Redesigning a minibinder for the UPF0301 protein CRENPOLYSF1_180009

The chemical problem at this site is that it asks for several things at once. The target, the UPF0301 protein CRENPOLYSF1_180009 from a gammaproteobacterium, offers a greasy strip across its strands, charged residues of both signs around it, and strand backbone that is free to pair. A binder has to cover the first, match the second and line up with the third. Structures and effects alike come from a prediction model's view of the interface; nothing here has been measured.

Target sequence: MAHSIDMHNATYLNNQFIIAMPALTDPIFFHTVTYMCQHNEDGALGIVINRLANMKLGEIFKQMNISVTSETAANMPVFTGGPVQQQRGFVLHTNTNSGKWDMTMAVSDAISLTTSRDVIEAIAAGEGPEQYLVALGYAGWSEGQLEKEMLDNTWLNTPFGKQVLFDTSINMRWSAAAEQIGINITQLTAPAGHG

Starting minibinder, 79 residues: MTLREIVKKIKKELKFFNLGKKYSKATVRYEDGKLKVKVYRDSPGGRQEYRFNFPVDDDEDLDDLTPEELAELAEEILE

Predicted structure:
């Protein structure tokens, strides 16, 4: 019987935020908030939710040759979700349309990640998910990597917050995620010499 | 989309997510002209579920697929 070998009672961070601790000076992840879509023994995948790409969603519609009837959608921000495959789009969205889209990962009872073109077409037509975030690229961790970085205090994990993901202003998401657990992240000691 | 194109696209997406491949299970259904595929993995943090809903070209006749053929398709998708 090999129960202890086959079963892993690890704490996984899917459907949580990880916040870059102030000491992390890597310019890609400095002061980032990342929503963890997937975390298991094979690795992790997350979307940075507080880094703007240098475009609005209307430019994505144009590049994809999608006709637009919603000016509101065309003016929505596009995020840089992480450094990997920045040509690849990801839509984090509420589950009110569950089962509708061509390719969807259920992250939680509240949030799904859709990677198919049809959700972008629906957004352009004003028929998209109730709340959504469009990102280009993702953050990836290989087997064991995120766990090691957590032990090294690189990241602080905080609970999912729908308001943090969709409603909080982008520049406040880093501090808002920490405040969910009573931490004022801006007052923690940061290394000198940022830059 | 043809059945072959759908399977190829699903396999590409599963490979991208890497994490569902080793411990995943799949179910395949054909309903209302659509191939509906669910891939899932159970973990201590809960079930991770991936859903695919692809319309199949009208000239594909998938109503004749047997339960065994659907199971074989599910196995092929996870390869």
């Amino acid at each position: 019987m090999a129960h202890s070998i086959d079963m892993h009672n690890a704490t996984y961070l899917n459907n949580q935020f990880i916040i870059a601790m102030p000491a992390l000076t890597d310019p890609i992840f400095f002061h980032t908030v990342t929503y963890m879509c997937q975390h298991n023994e094979d690795g992790a995948l997350g979307i940075v939710i507080n880094r703007l790409a240098n475009m609005k969603l209307g430019e994505i519609f144009k590049q994809m040759n999608i006709s637009v009837t919603s000016e509101t959608a065309a003016n929505m921000p596009v995020f840089t979700g992480g450094p990997v495959q920045q040509q690849r789009g990801f839509v984090l969205h509420t589950n009110t349309n569950s089962g509708k889209w061509d390719m969807t990962m259920a992250v939680s009872d509240a949030i799904s990640l859709t990677t198919s073109r049809d959700v972008i077409e629906a957004i352009a037509a004003g028929e998209g998910p109730e709340q959504y975030l469009v990102a280009l690229g993702y953050a990836g961790w290989s087997e064991g990597q995120l766990e090691k970085e957590m032990l090294d205090n690189t990241w602080l994990n905080t609970p999912f917050g729908k308001q943090v993901l969709f409603d909080t202003s982008i520049n406040m998401r880093w501090s808002a995620a920490a405040e969910q657990i009573g931490i004022n992240i801006t007052q923690l000691t940061a290394p000198a010499g940022h830059g | 989309m043809t059945l072959r194109e759908i399977v190829k696209k699903i396999k590409k997406e599963l490979k991208f997510f890497n994490l569902g491949k080793k411990y995943s299970k799949a179910t395949v259904r054909y309903e209302d002209g659509k191939l509906k595929v669910k891939v899932y993995r159970d973990s201590p943090g809960g079930r991770q579920e991936y859903r695919f809903n692809f319309p199949v070209d009208d000239d594909e006749d998938l109503d004749d697929l047997t339960p065994e053929e659907l199971a074989e398709l599910a196995e092929e998708i996870l390869e």

On the target, the greasy strip includes Leu45, Phe90, Met103, Met105 and Leu113. Gln38 and Asn40 are polar, Glu41, Asp42 and Asp102 are acidic, and Arg88 is basic. The starting binder lays helix 1 over the strip, with Phe16 and Phe17 packed against it and Glu13 in a salt bridge with target Arg88. Its strand 3 pairs through the backbone of Glu49, Arg51 and Asn53 with target Ala106, Thr104 and Asp102.

1. The affinity of the F17Y + L19H + R51Y variant, set against the starting design, is predicted to come out ahead. On helix 1, Phe17 packs on target Leu45, Met105 and Leu113; Tyr17 keeps the first two and gains a hydrogen bond from its backbone to Gln38. Residue 19, in the loop after the helix, has no steady contact before or after. On strand 3, Tyr51 keeps the backbone pairing with target Thr104 and adds packing on Gly99, perhaps because a flat aromatic ring suits a bare glycine. The three swaps came together, so none can claim the gain. All three enter the template.

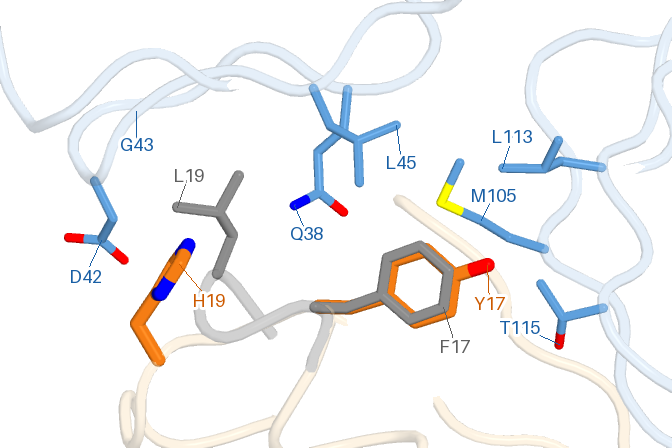
Close-up of F17Y and L19H, with old side chains in gray, new ones in orange, and target residues including Gln38, Leu45, Met105 and Leu113 in blue. Dashes in these pictures mark polar contacts in a single prediction; the discussion ignores those that don't recur across predictions.

2. The interface with the target after F16M + Y17H + Y50M is, by prediction, much less stable. Phe16 on helix 1 touches target Leu45, Arg88, Phe90 and Tyr138; Met16 keeps only the last two. His17 adds a side-chain hydrogen bond to Gln38 but gives up Leu45. On strand 3, Met50 still packs on Met105 but loses Tyr50's hydrogen bond to Gln38, and binder Glu13 loses its bond to Thr115. The likely common thread is three aromatic side chains traded for less greasy cover, though the swaps can't be separated. The template stays.

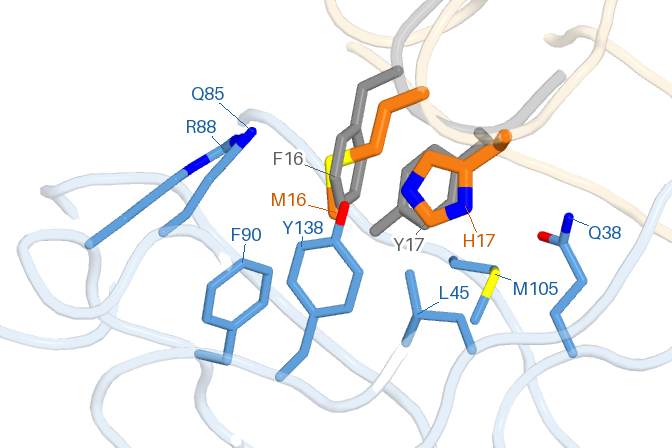
Close-up of F16M and Y17H, with target residues including Gln38, Leu45, Arg88, Phe90 and Tyr138.

3. Relative to the template, K21E + P44V is predicted to make the interaction with the target far weaker. Lys21, in the loop after helix 1, forms a salt bridge with target Asp42; Glu21 sets a like charge beside it, and that repulsion is the plausible culprit. Val44, in the loop between strands 2 and 3, actually gains contact, packing on Tyr12 and bonding through its backbone to Glu41, where Pro44 made only loose contact. Binder Phe54 loses its packing on Asp102. Neither swap is carried forward.

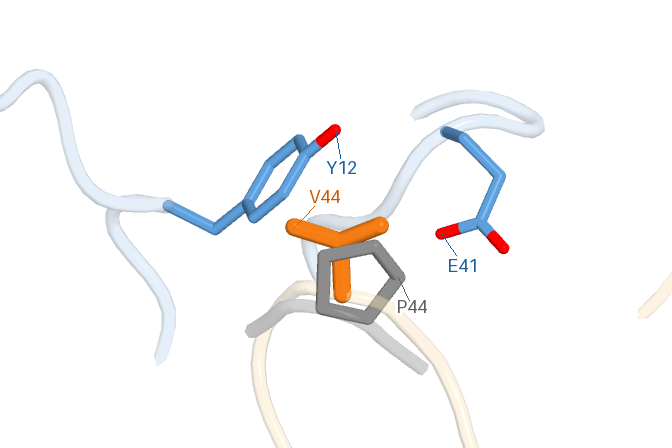
Close-up of P44V, with target residues Tyr12 and Glu41.

4. If Y17F + Y23A were made, binding of this binder to the target would probably be compromised. Phe17 keeps the backbone hydrogen bond to target Gln38 and the packing on Leu45 and Met105, and it recovers Leu113. Residue 23, in a loop, has no steady contact in either form, while binder His19 gains packing on Asp42. On contacts alone this variant looks no poorer, so they don't explain the predicted loss. Tyr17 and Tyr23 remain.

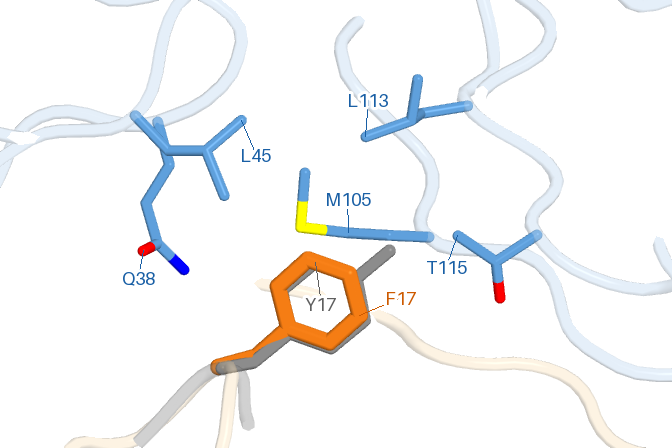
Close-up of Y17F, with target residues including Gln38, Leu45, Met105 and Leu113.

5. The affinity of the K9R + Q48I variant, set against the template, is expected to come out behind. Arg9 on helix 1 packs on target Met103 just as Lys9 does. At the start of strand 3, Gln48 packs on target Gln38, whereas Ile48 turns to Met105. Elsewhere, the side chain of Asn18 gains a hydrogen bond to the backbone of Asp42, and Phe54 loses Asp102. One reading is that a greasy side chain at 48 leaves the polar target residues nearby without a partner. Both swaps are dropped.

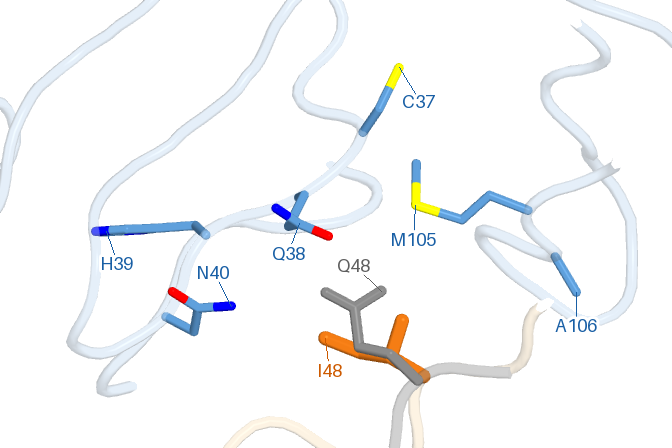
Close-up of Q48I, with target residues including Gln38, Asn40, Met105 and Ala106.

6. The interface with the target after Y17F + Q48V is modelled as much less stable. Phe17 on helix 1 holds the same contacts as Tyr17: the backbone bond to target Gln38 and packing on Leu45 and Met105. Val48 on strand 3 only grazes Gln38 and Asn40, where Gln48 packed firmly on Gln38. Binder Tyr51 picks up Ala106, to no evident benefit. Again an apolar side chain faces a polar patch, which may be the trouble, but Y17F is present too. The template is unchanged.

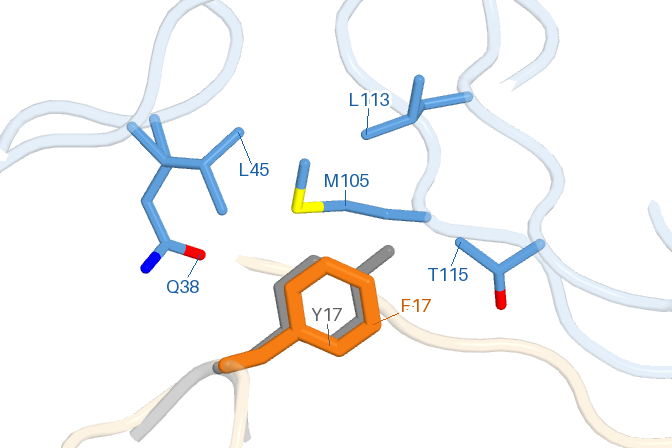
Close-up of Y17F, with target residues including Gln38, Leu45, Met105 and Leu113.

7. Relative to the template, K9M + E49K is predicted to make the interaction with the target neither stronger nor weaker. Met9 on helix 1 packs on target Met103, as Lys9 does. On strand 3, residue 49 pairs with target Ala106 backbone to backbone, and Lys49 keeps that pairing. The result probably reflects contacts that hardly depend on either side chain's charge. With no gain to bank, Lys9 and Glu49 stay.

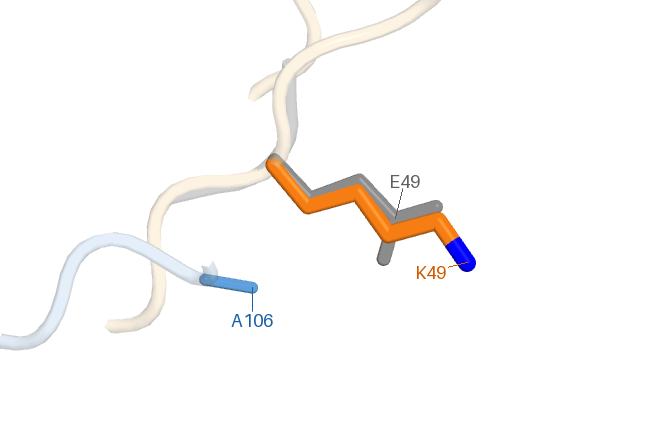
Close-up of E49K, with target residue Ala106.

8. If E13K + F52Q were made, binding of this binder to the target would probably be severely compromised. Glu13 on helix 1 forms a salt bridge with target Arg88, bonds to Thr115 and packs on Met103; Phe52 on strand 3 also packs on Met103. The model can't place either replacement with confidence, so there are no new contacts to read. The inference is simple: Lys13 brings positive charge towards Arg88, and Gln52 offers a polar side chain to a greasy one. Which matters more is unresolved. The template keeps both originals.

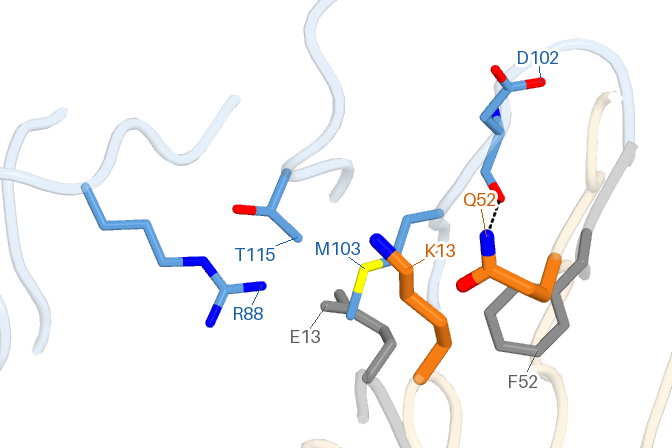
Close-up of E13K and F52Q, with target residues Arg88, Asp102, Met103 and Thr115.

9. The affinity of the K34R + P44K variant, set against the template, is predicted to come out ahead. Lys34 on strand 2 has no steady partner, while Arg34 forms a salt bridge with target Asp102. In the loop before strand 3, Pro44 sits loosely near Tyr12 and Glu41; Lys44 packs on both and bonds through its backbone to Glu41. Next to it, Ser43 now packs on Asn40, and the backbone of Gly45 bonds to Asn14. Positive charge beside acidic target residues is a reasonable explanation, shared between the two swaps. Both join the template, along with Tyr17, His19 and Tyr51.

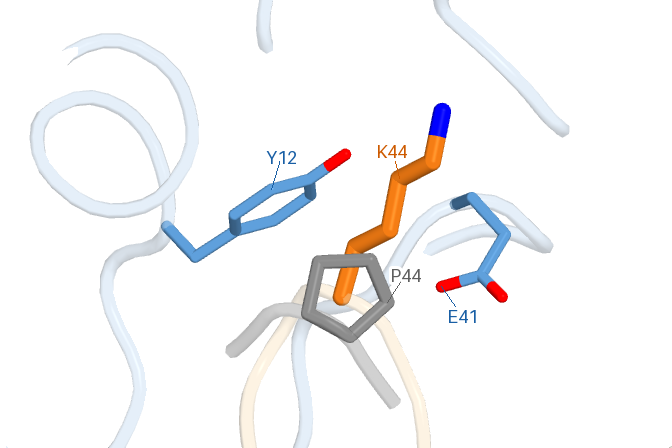
Close-up of P44K, with target residues Tyr12 and Glu41.

10. The interface with the target after Q48E + D63E is predicted to be as stable as before. Glu48 on strand 3 keeps the packing on target Gln38 and adds hydrogen bonds to Gln38 and Asn40. Residue 63, in a loop, has no steady contact in either form. The side chain at 48 stays polar, which may be what the site needs, and the extra bonds bring no visible profit. The template keeps Gln48 and Asp63.

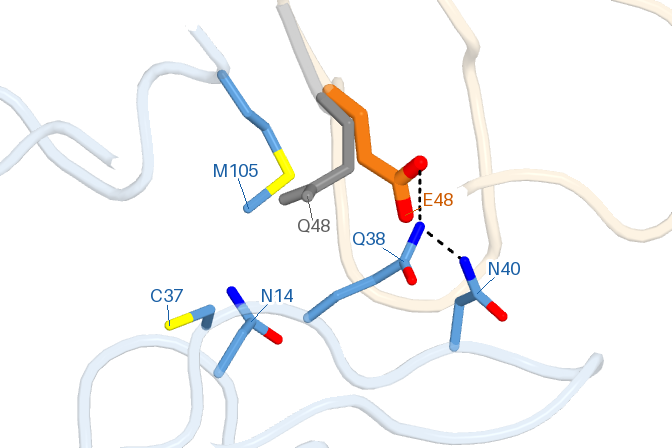
Close-up of Q48E, with target residues including Gln38, Asn40 and Met105.

11. Relative to the template, S43T + Q48E is expected to make the interaction with the target neither stronger nor weaker. Thr43, in the loop before strand 3, packs on target Asn40 as Ser43 does. Glu48 bonds to Gln38 and Asn40 and also touches Met105. Against that, binder Arg41 loses its salt bridge with Glu41. These gains and losses may cancel. Neither swap is adopted.

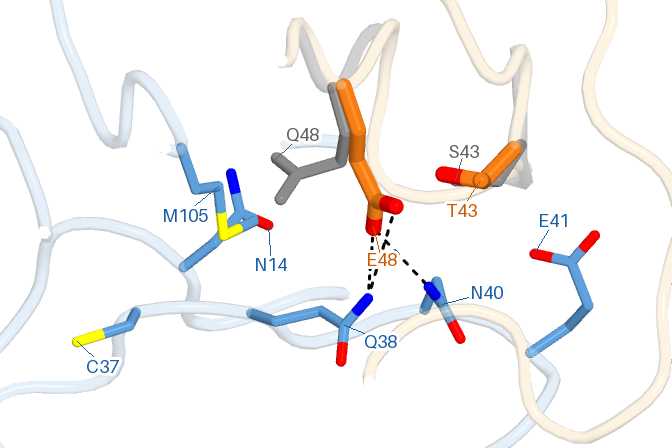
Close-up of Q48E and S43T, with target residues including Gln38, Asn40, Glu41 and Met105.

12. If K9Y + R34Y + Y50V were made, binding of this binder to the target would probably be badly compromised. Tyr9 on helix 1 still packs on target Met103 and gains a hydrogen bond to Asp102, but Tyr34 on strand 2 loses Arg34's salt bridge with that same aspartate. Val50 on strand 3 keeps Met105 and loses the bond to Gln38. Binder Glu13, Tyr17 and Gly45 lose contacts with Thr115, Leu45 and Asn14, while His19 and Tyr51 gain some. The missing ring at 50 is one plausible cause among three swaps. The template holds.

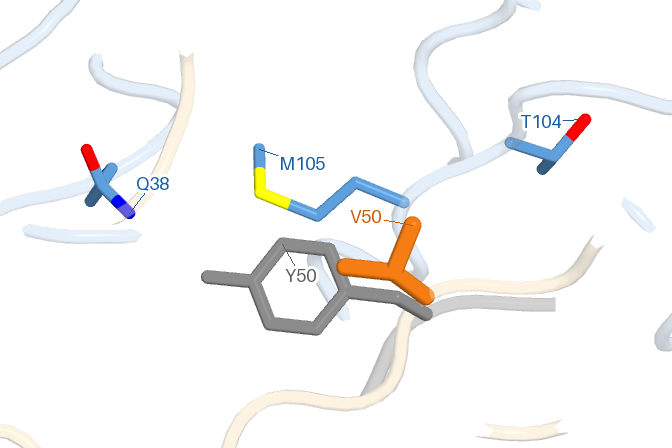
Close-up of Y50V, with target residues Gln38, Thr104 and Met105.

13. The affinity of the S43T + Q48E + T66S variant, set against the template, is predicted to come out even. Thr43 stays packed on target Asn40, and Glu48 bonds to Gln38 and Asn40 while touching Met105. Residue 66, in a loop, has no steady contact either way. Binder His19 gains a side-chain hydrogen bond to the backbone of Asp42, and Arg41 loses Glu41. All the swaps are conservative, which fits the flat result. Nothing is carried forward.

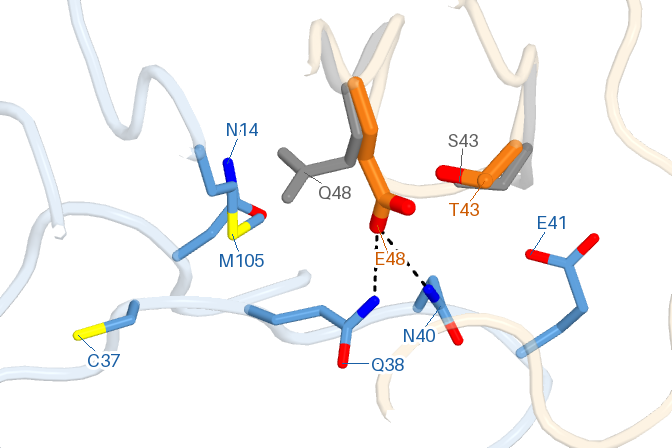
Close-up of Q48E and S43T, with target residues including Gln38, Asn40, Glu41 and Met105.

14. The interface with the target after V28A + Q48E is modelled as being as stable as before. Residue 28, on strand 1, has no steady contact with the target as valine or as alanine. Glu48 again bonds to Gln38 and Asn40 and keeps its packing on Gln38. One polar side chain at 48 seems to serve about as well as the other. Val28 and Gln48 stay.

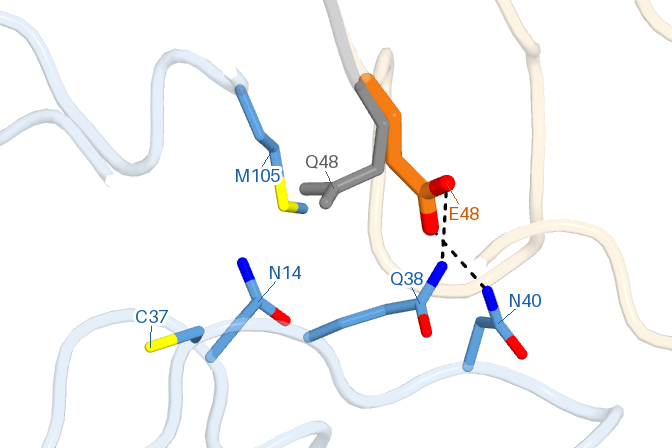
Close-up of Q48E, with target residues including Gln38, Asn40 and Met105.

15. Relative to the template, F16Y + S43H is predicted to make the interaction with the target weaker. Tyr16 on helix 1 keeps target Phe90 and Tyr138 and gains Gln85, but gives up Leu45 and Arg88. His43 packs on Asn40 as Ser43 does. Nearby, Lys21 loses its salt bridge with Asp42, Lys44 its packing on Glu41 and Gly45 its bond to Asn14; Tyr51 gains Ala106. The added hydroxyl may sit poorly in a greasy spot, though S43H may share the blame. Phe16 and Ser43 remain.

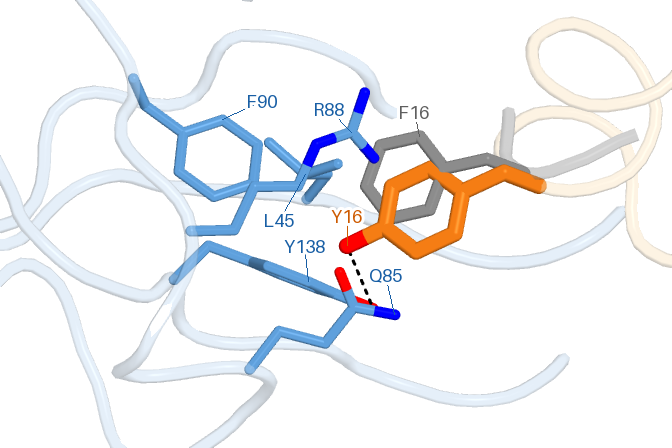
Close-up of F16Y, with target residues Leu45, Gln85, Arg88, Phe90 and Tyr138.

16. If S43T + Q48E + Y50F were made, binding of this binder to the target would probably be untouched. Phe50 on strand 3 keeps its packing on target Met105 but loses Tyr50's hydrogen bond to Gln38. Glu48 supplies bonds to Gln38 and Asn40, Thr43 stays on Asn40, and Arg41 loses Glu41. Position 50 keeps its aromatic ring here, which may matter more than the hydroxyl, unless Glu48 is making up for the lost bond. The template is kept.

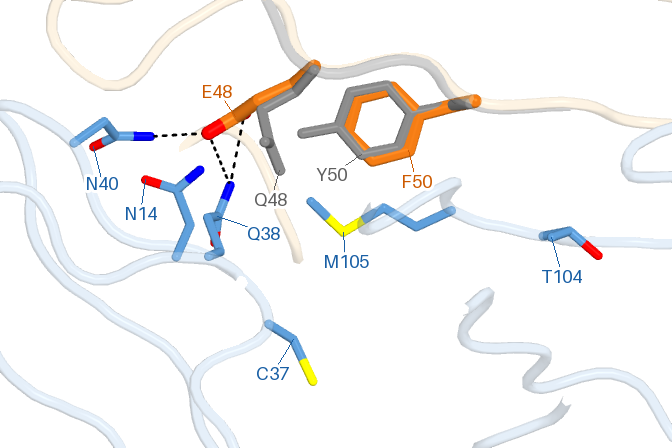
Close-up of Q48E and Y50F, with target residues including Gln38, Asn40, Thr104 and Met105.

17. The affinity of the E13R + F16M variant, set against the template, is expected to come out behind. On helix 1, Arg13 still packs on target Met103 but loses the bond to Thr115 and replaces a salt bridge with Arg88 by a like charge. Met16 keeps Phe90 and Tyr138 and loses Leu45 and Arg88. Binder Tyr51 gains Ala106. Charge repulsion at 13 probably contributes, but the pairing hides how much. Glu13 and Phe16 stay.

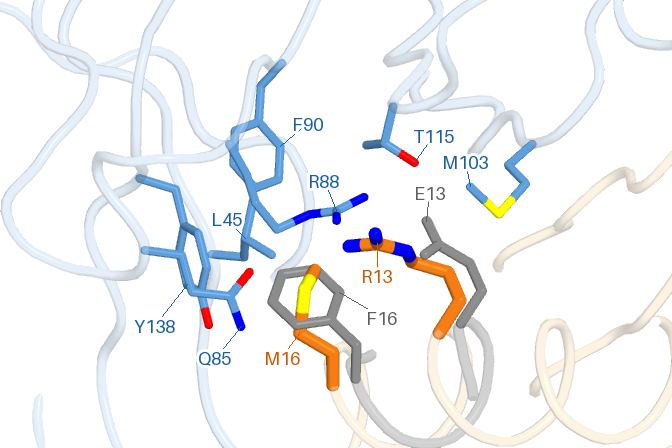
Close-up of F16M and E13R, with target residues including Leu45, Arg88, Phe90, Met103 and Thr115.

18. The interface with the target after T27I + S43T is predicted to be as stable as before. Residue 27, on strand 1, has no steady contact in either form, and Thr43 packs on target Asn40 like the serine it replaces. Binder His19 gains packing and a side-chain hydrogen bond at Asp42, while Arg41 loses its salt bridge with Glu41. Small changes in both directions plausibly balance. The template is left as it was.

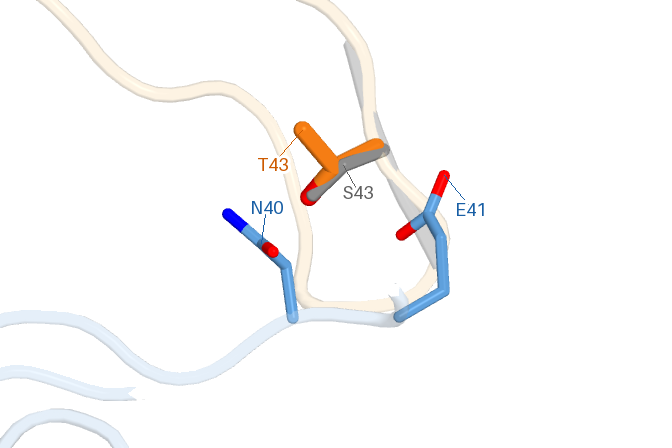
Close-up of S43T, with target residues Asn40 and Glu41.

The best design overall is therefore the template reached with K34R + P44K, which differs from the start by F17Y, L19H, K34R, P44K and R51Y. Its binding is predicted to be far better than that of the starting design.

Final sequence: MTLREIVKKIKKELKFYNHGKKYSKATVRYEDGRLKVKVYRDSKGGRQEYYFNFPVDDDEDLDDLTPEELAELAEEILE

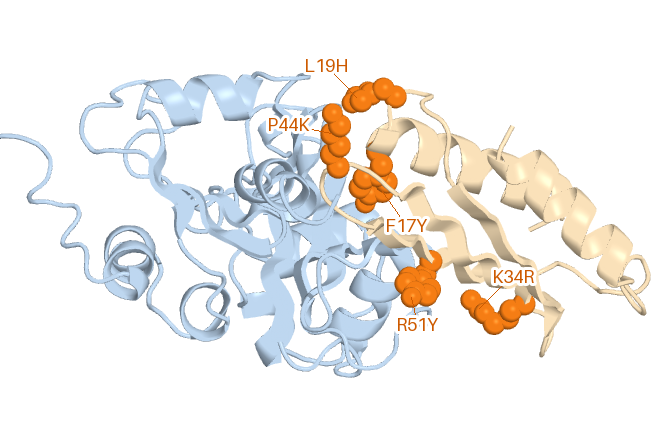
The whole final complex, with the target in pale blue, the binder in pale orange, and the side chains that differ from the start as orange spheres.

What does this target want from a binder? The predictions favor a greasy, aromatic core. Phe16 should stay: methionine and tyrosine there both lose target Leu45 and Arg88, and every variant carrying them falls behind. Position 50 seems to need a ring, since phenylalanine is tolerated while methionine and valine appear only in much weaker variants. Phe52 looks valuable on a single, shared test. Tyr17 is the favored choice at its position, though contacts don't show why phenylalanine should be poorer.

Charge comes next. Position 13 calls for an acid facing target Arg88, and both basic replacements go with losses. Around target Glu41, Asp42 and Asp102 the predictions favor basic side chains, as at Lys21, Arg34 and Lys44, and an acid at 21 is best avoided. Position 48 wants a polar side chain: glutamine and glutamate are equivalent, while isoleucine and valine accompany losses.

Strand 3 should keep its backbone pairing with the target, which leaves some freedom in the side chain at 49. Position 43 accepts serine or threonine, and position 9 accepts lysine or methionine. Because nearly every variant combined swaps, these are leanings to be tested one at a time, and at the bench.